# Fitting a helical minibinder to a SnoaL-like domain

A protein surface made of β-strands and loops poses a mixed chemical problem: a partner must cover its nonpolar side chains without depriving nearby carboxylates, amides and backbone groups of hydrogen bonds. Here that surface belonged to a SnoaL-like domain-containing protein from unclassified Betaproteobacteria, and an 84-residue minibinder met it with its second and third helices. All structures and binding effects described here were inferred by computation, not observed in experiments.

Target sequence: MPGTPDRERIHSLVHRYFELHSRRDWPGLSDMFTPDVTLIHPVYPKSTGRDAVGRFFTDYIPSRFPKYYEYAPNVIVEENQAAAEWIFEVTRLDGQPATLTGITLLEFEGKRIKSIKIFTEPMQLGSPTI

Starting binder: MSLSEFKKKLKKLKKKSKNPDLSPKEQFEVLKEVAKVYLEVRKALNYGDFDDDYEEYDELRKISRKLFKIGNDFLRFVSKKYKQ

Predicted starting complex, target first:
Amino acid sequence: MPGTPDRERIHSLVHRYFELHSRRDWPGLSDMFTPDVTLIHPVYPKSTGRDAVGRFFTDYIPSRFPKYYEYAPNVIVEENQAAAEWIFEVTRLDGQPATLTGITLLEFEGKRIKSIKIFTEPMQLGSPTI
Amino acid sequence: MSLSEFKKKLKKLKKKSKNPDLSPKEQFEVLKEVAKVYLEVRKALNYGDFDDDYEEYDELRKISRKLFKIGNDFLRFVSKKYKQ
């Protein structure tokens, strides 16, 4: 709930995560992660560590969506955890625009993201490149 | 986890998500459990051996879609209730 310093800090960090992803600020995004950050996704293999998790953002997402913008219209925070509904406005490889939606659960260790769990319908992601 | 276990979890989570008496902490825990089960179903779909059993595959896909909808609808409900 908004109204406490820690909750407001976590809420701001969630929006910064989406902002950095949308701006393709990879060093900034990586700095938000703990060294042992994990990512779980319905399609992309479970990843551990800044490098492996970073490749989801630097390689996997851009390989499917050459243009994109992501934001979170709904975020809730409970202690060191957050749930965000996100909107992902993309251009697919065939040039067609699409709007994807999903949920990301973030767990924080201090100011850094320790865990990322992504829900999205796999059909929205299109065919894998290989 | 078996198809039968996924069906049981889906039924329980659907019921919990409709409980009007959940505290904010309990609401967040329901959302986390929906997410956990959803990702387990996705793992089963991605890496499971179905031996040409398209019925089990189709049933798991249906559970996946229902869990996603429950999670998304529940998050929207919770966020609206406490945005004010």

## 1. Position 72

Glutamine in place of Asn72, on the binder's third helix, was predicted to be highly advantageous. Asparagine had only grazed the target's Glu85 and Ile103, whereas glutamine hydrogen-bonded to Glu85 and Thr101. The extra methylene probably brought the amide within reach of these strand residues. This variant became the current lead.

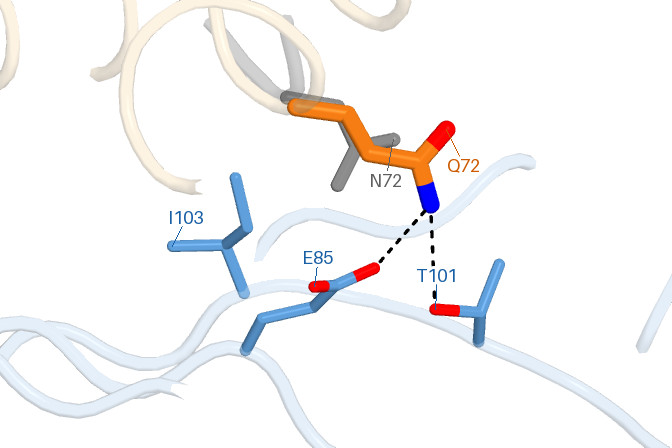
Glutamine in place of Asn72 near target Glu85, Thr101 and Ile103, with the old side chain gray, the new one orange and target residues blue. The close-ups each come from a single predicted structure, whose polar contacts are dashed; only those that persist from model to model count as bonds in the text.

## 2. Position 39

Tyrosine in place of Leu39, on the binder's second helix, was predicted to be tolerated. Leucine had rested against the target's Ile40 and Pro42; tyrosine added His41 and hydrogen bonds to the backbone of Ile40 and Ile118. Contacts shifted elsewhere too, with no net benefit, and the current lead stayed.

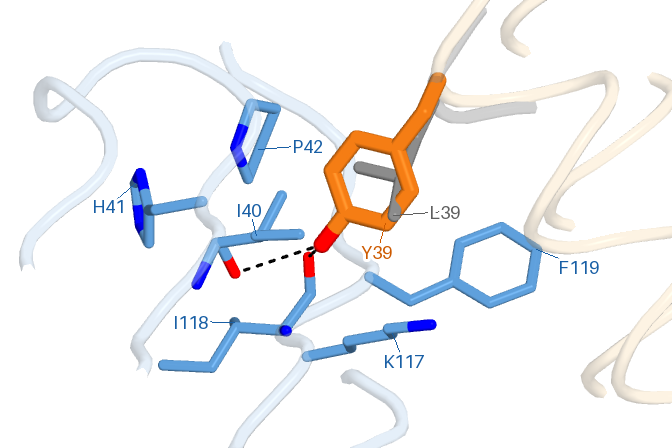
Tyrosine in place of Leu39, with target Ile40 to Pro42 and Lys117 to Phe119.

## 3. Positions 39 and 78

Phenylalanine in place of Leu39, together with isoleucine in place of Val78, was predicted to be advantageous. The ring kept leucine's partners and added the target's His41, Lys117, Ile118 and Phe119, while isoleucine, like valine, touched target Ile76. Broader nonpolar coverage may have helped, but neither mutation was tested alone. Both entered the current lead.

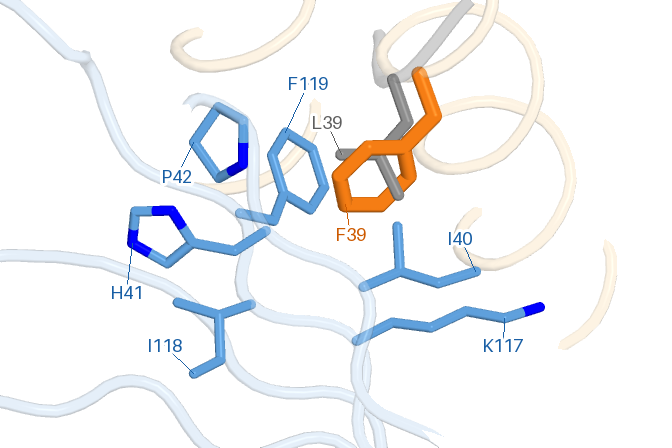
Phenylalanine in place of Leu39, with target Ile40 to Pro42 and Lys117 to Phe119.

## 4. Positions 76 and 79

Glutamine in place of both Arg76 and Ser79 was predicted to be damaging. The binder's salt bridge to target Glu85 gave way to a neutral hydrogen bond, and position 79 traded its hydrogen bond with target Asn74 for one to the backbone of Pro73. Either exchange could have been responsible.

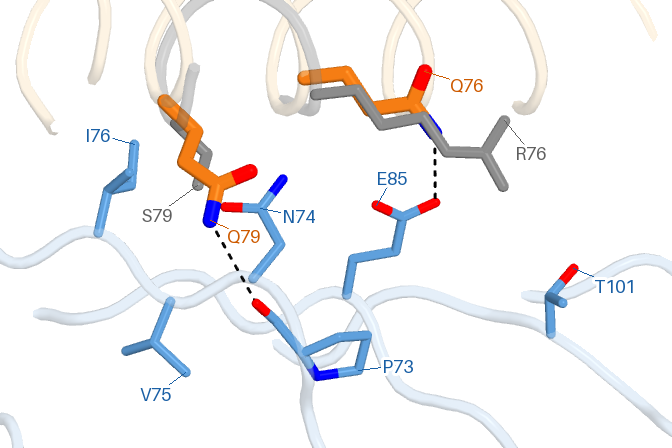
Glutamine in place of Arg76 and Ser79, with target Pro73 to Ile76, Glu85 and Thr101.

## 5. Position 28

The prediction for leucine in place of Phe28 was that it would be damaging. On the binder's second helix, the ring had spanned the target's Ile76, Glu78, Gln81, Ala82 and Ala83. Leucine reached only Glu78 and Gln81, apparently too small to cover the nonpolar part of that patch.

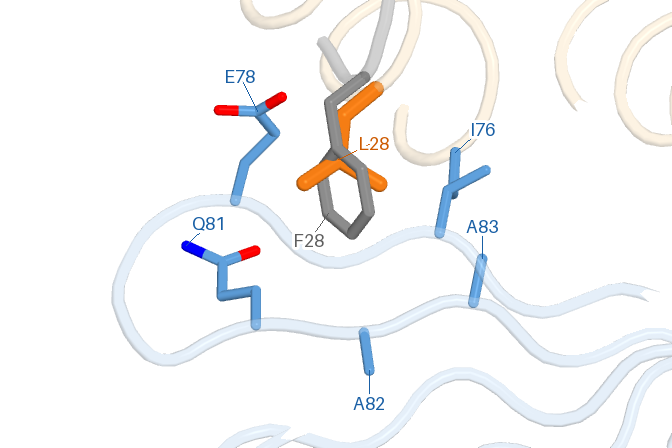
Leucine in place of Phe28, with target Ile76, Glu78 and Gln81 to Ala83.

## 6. Position 46

Isoleucine in place of Asn46 was predicted to be tolerated, leaving the current lead unchanged. A hydrogen bond to the backbone of target Pro42 was replaced by contact with the target's terminal Ile130. The two interactions may have been of similar worth.

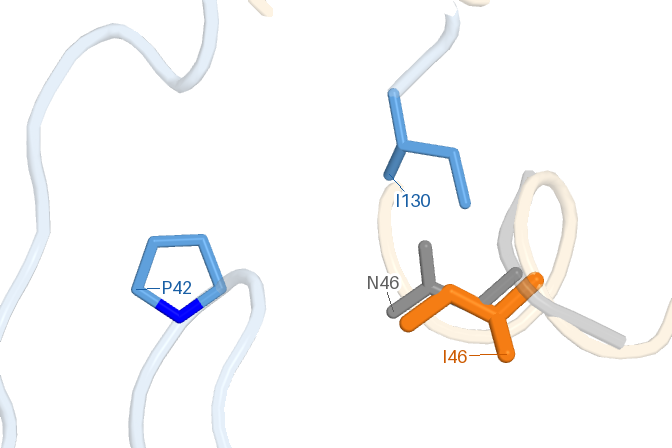
Isoleucine in place of Asn46, with target Pro42 and Ile130.

## 7. Position 31

With tryptophan in place of Leu31, the predicted effect was severely damaging. Leucine had just brushed the target's Ile76 and Ala83. The indole met Ala83, Ile103, Leu105 and Phe119, but the binder's Val34 lost that same Phe119. Despite its added contacts, the bulky ring probably disturbed the seating of the second helix.

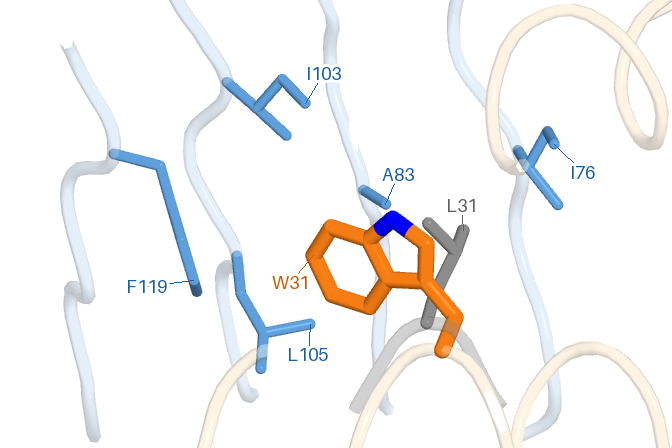
Tryptophan in place of Leu31, with target Ile76, Ala83, Ile103, Leu105 and Phe119.

## 8. Position 28

Glutamine in place of Phe28 was predicted to be very damaging. Of the ring's target partners, only Glu78 remained, and the binder's Ser79 lost its hydrogen bond to target Asn74, as it had in the leucine variant. Both results suggested that this patch needed a broad hydrophobic face.

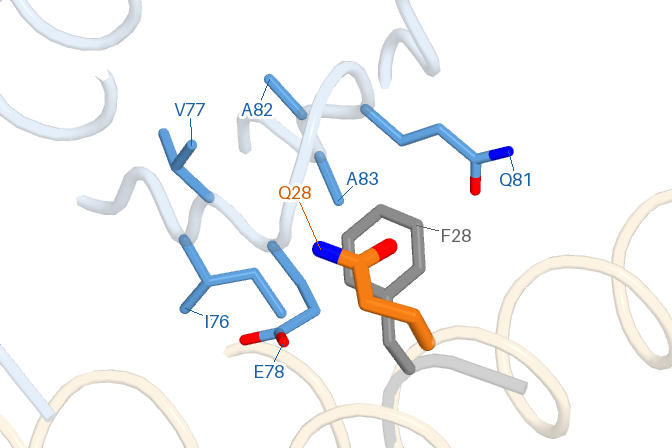
Glutamine in place of Phe28, with target Ile76 to Glu78 and Gln81 to Ala83.

## 9. Position 78

For leucine in place of Ile78, the prediction was neutral. Both isomers leaned against target Ile76, suggesting that the branching of the side chain mattered little. The current lead kept isoleucine.

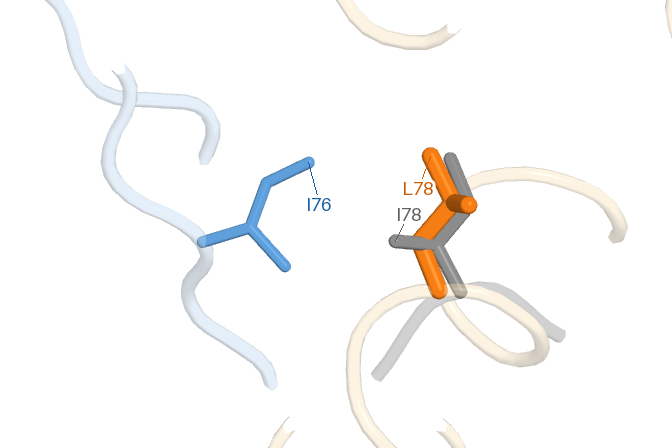
Leucine in place of Ile78, beside target Ile76.

## 10. Positions 65 and 68

Lysine in place of Arg65 and methionine in place of Phe68 were together predicted to be tolerated. Lysine preserved the positive charge beside target Glu121. Methionine retained the ring's contacts with the target's Gly102, Phe119 and Thr120 and added Ile103, its flexible chain presumably adapting to the same space. Neither was carried forward.

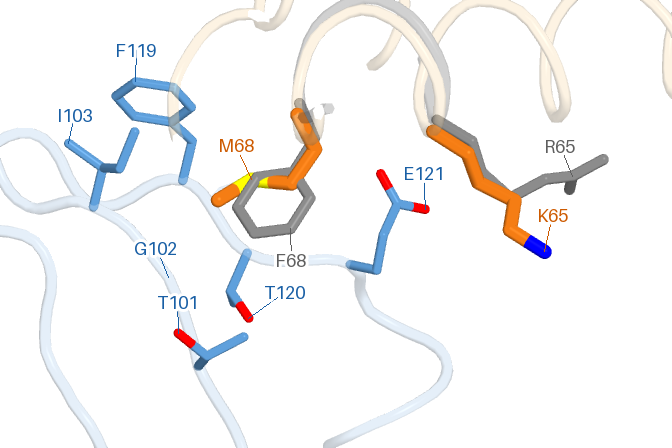
Lysine in place of Arg65 and methionine in place of Phe68, with target Thr101 to Ile103 and Phe119 to Glu121.

## 11. Position 71

Histidine in place of Gly71 was predicted to be severely damaging. Glycine had lain just within reach of the target's Ile103 and Phe119. Histidine pressed against both, while the binder's Val34 and Arg42 lost target Phe119 and Pro122, respectively. The third helix probably approached too closely here to accommodate a polar ring.

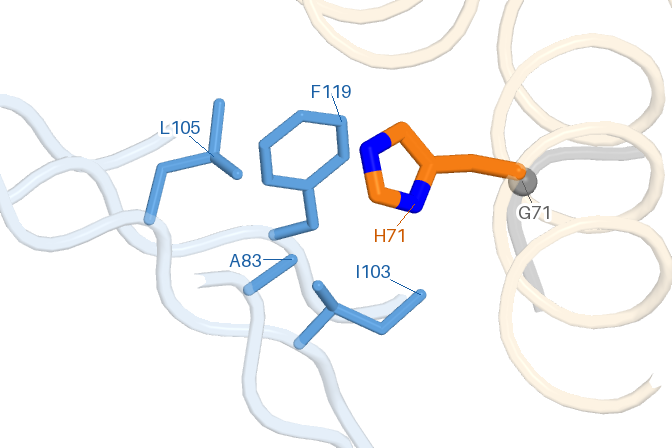
Histidine in place of Gly71, with target Ala83, Ile103, Leu105 and Phe119.

## 12. Positions 72 and 75

Leucine in place of Gln72, combined with isoleucine in place of Leu75, was predicted to be tolerated but was not retained. Position 72 exchanged its hydrogen bonds for packing against the target's Glu85 and Ile103. Position 75 kept target Ile103 and gained Ile76, but lost Asn74 and Ala83 through Glu85. Glutamine's hydrogen bonds thus seemed dispensable, at least in this pairing.

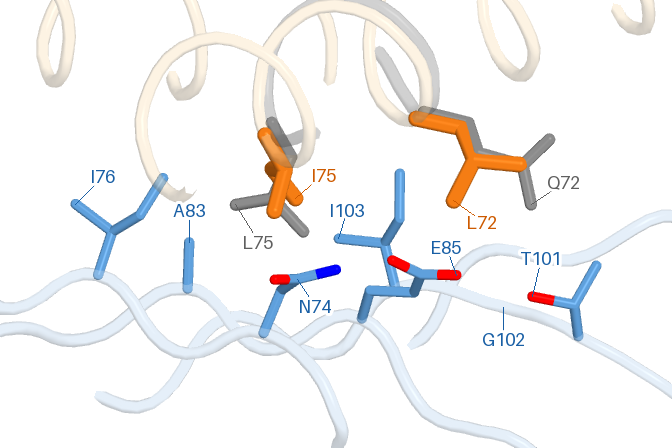
Leucine in place of Gln72 and isoleucine in place of Leu75, with target Asn74, Ile76, Ala83, Glu85 and Thr101 to Ile103.

## 13. Position 72

Histidine in place of Gln72 was predicted to be tolerated, with no gain over the current lead. The imidazole reproduced the hydrogen bonds to the target's Glu85 and Thr101 and also lay against Glu85 and Ile103. Reaching these strands appeared to matter more than the particular functional group.

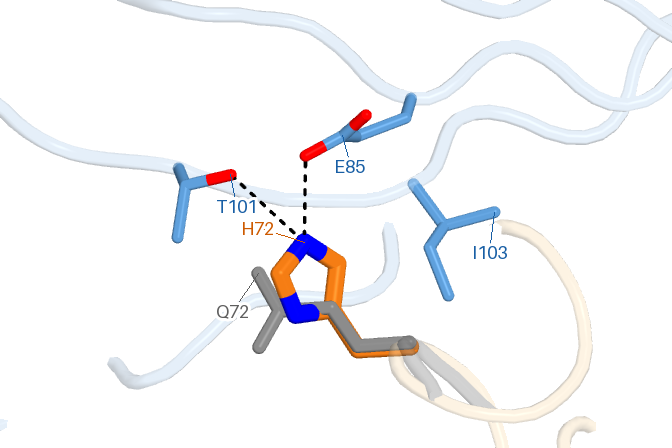
Histidine in place of Gln72, with target Glu85, Thr101 and Ile103.

## 14. Position 35

Leucine in place of Ala35 came out as tolerated in the prediction. It extended alanine's contact with target Phe119 to Ile103 and Leu105, but the binder's Val34, Tyr38 and Phe39 each lost a partner. Gains and losses may have cancelled, and alanine stayed.

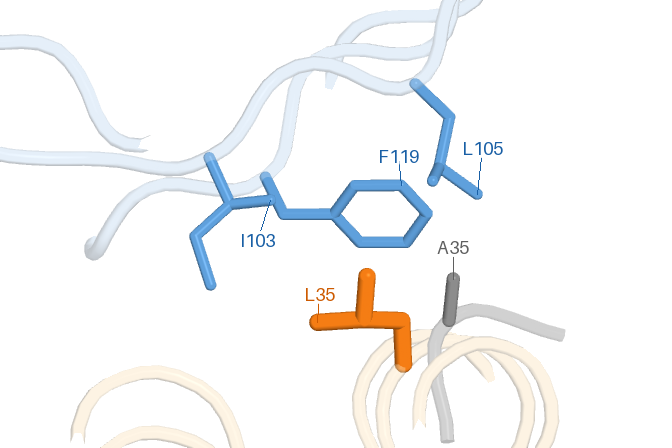
Leucine in place of Ala35, with target Ile103, Leu105 and Phe119.

## 15. Positions 34 and 75

Lysine in place of both Val34 and Leu75 was predicted to be highly damaging. Valine had touched target Phe119, and leucine had covered the target's Asn74, Ala83 through Glu85 and Ile103. The variant could not be placed reliably on the target, so its contacts were unknown. Burying charge was a plausible cause, though neither lysine could be singled out.

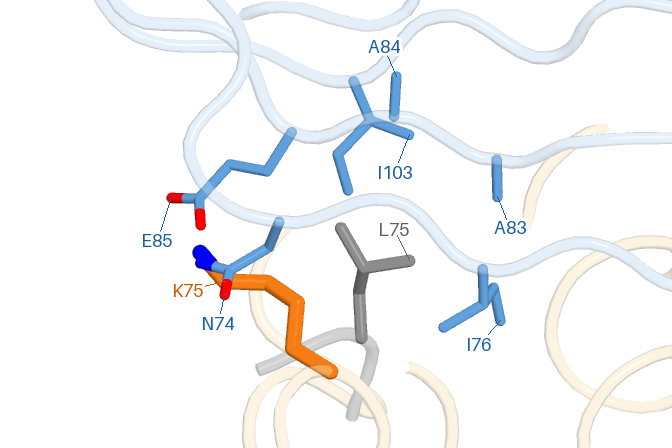
Lysine in place of Leu75, overlaid on the earlier design's pose, with target Asn74, Ile76, Ala83 to Glu85 and Ile103.

## 16. Position 61

Tyrosine in place of Arg61, on the binder's third helix, was predicted to be advantageous. Arginine had made no persistent contact. Tyrosine lay against target Pro122 and hydrogen-bonded to the backbone of Pro122 and Met123, while the binder's Arg42 shifted to target Leu125. A ring bearing a hydroxyl seemed well suited to a proline beside accessible backbone, and this variant became the current lead.

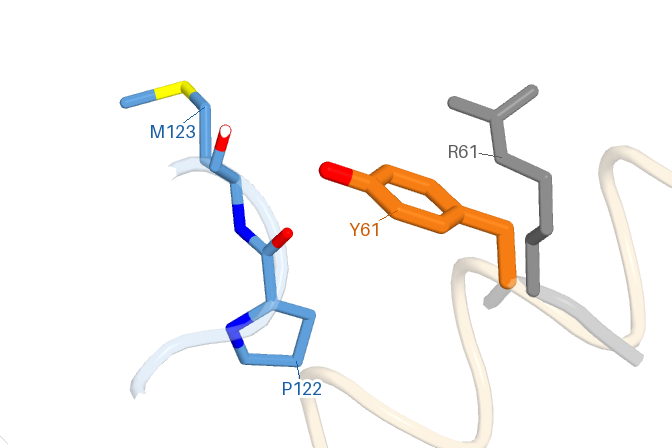
Tyrosine in place of Arg61, with target Pro122 and Met123.

## 17. Position 32

Glutamine in place of Lys32 was predicted to be damaging. It kept the hydrogen bond to target Gln81 but lost lysine's packing there, and the distant binder Tyr61 lost its hold on target Pro122. Lysine's longer chain or its charge may have helped position the binder, though the contacts did not settle this.

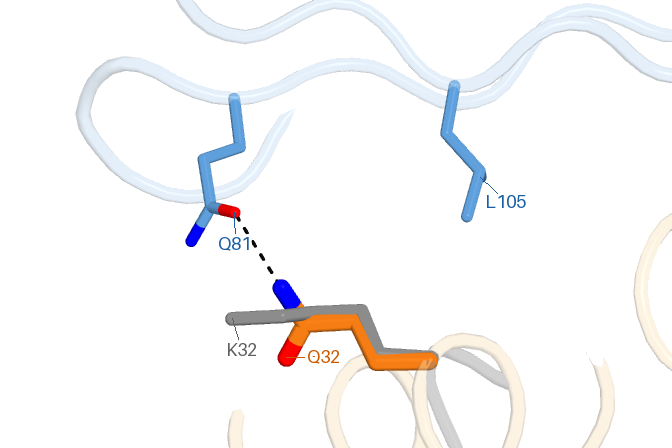
Glutamine in place of Lys32, with target Gln81 and Leu105.

## 18. Position 68

For tryptophan in place of Phe68, the predicted outcome was strongly damaging. The indole kept the target's Thr101 through Ile103 and Phe119 through Glu121 but lost Pro122, and the binder's Tyr61 lost its backbone hydrogen bonds. Since methionine had been tolerated in an earlier pairing, excess bulk seemed the likely problem.

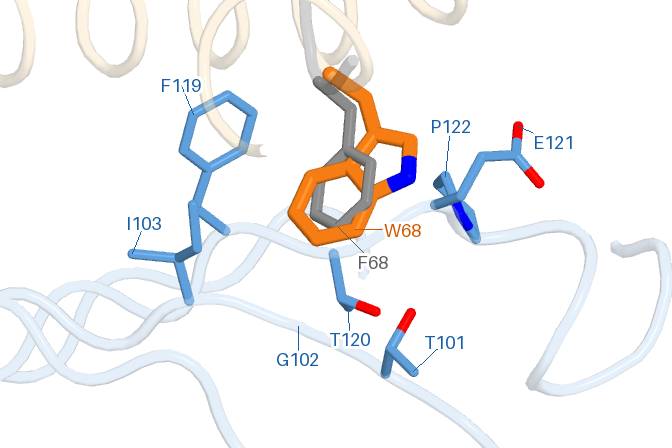
Tryptophan in place of Phe68, with target Thr101 to Ile103 and Phe119 to Pro122.

## 19. Position 31

Isoleucine in place of Leu31 was predicted to be tolerated, and the current lead stood. Both side chains only skimmed the target's Ile76, Ala83 and Leu105, consistent with a space that accepted a medium aliphatic group but not an indole.

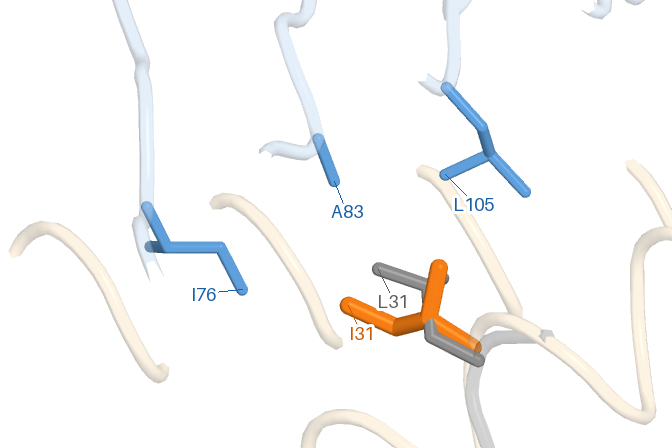
Isoleucine in place of Leu31, with target Ile76, Ala83 and Leu105.

## What the predictions favored

The best design was variant 16, carrying Phe39, Tyr61, Gln72 and Ile78. It was predicted to be far better than the starting binder, with a confidently modelled interface.

Final binder: MSLSEFKKKLKKLKKKSKNPDLSPKEQFEVLKEVAKVYFEVRKALNYGDFDDDYEEYDELYKISRKLFKIGQDFLRFISKKYKQ

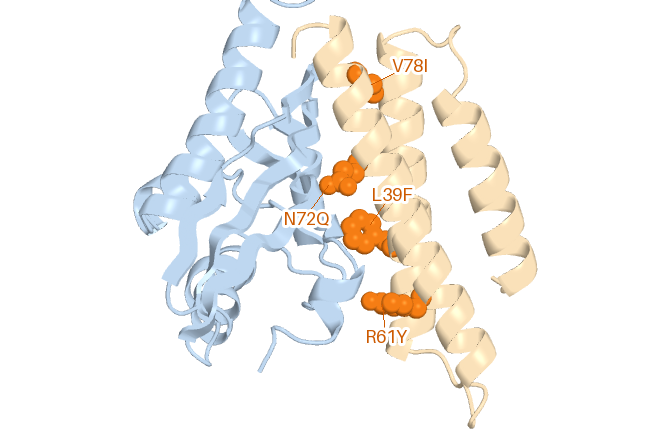
The final complex, with the target pale blue, the binder pale orange and side chains that differ from the start as orange spheres.

The predictions favored a nonpolar centre of well-matched size. The binder's Phe28 covered the target patch from Ile76 to Ala83, and Phe68 and Leu75 lay across the strands around target Ile103. Binder Phe39 bridged the target's Pro42 and Phe119, with a medium aliphatic residue at binder position 78 against target Ile76.

Around that centre, they favored side chains that reached their partners: binder Gln72 or histidine at target Glu85 and Thr101, binder Tyr61 at target Pro122 and Met123, and binder Lys32 at target Gln81. The binder's Arg76 and Ser79, facing target Glu85 and Asn74, were best kept as a pair.

The changes to avoid in the binder were a smaller or polar residue at 28, tryptophan at 31 or 68, histidine at 71, and lysines at 34 and 75 together. Added contacts alone did not ensure a predicted gain, and bulk that appeared to unseat neighbouring residues was among the costliest changes.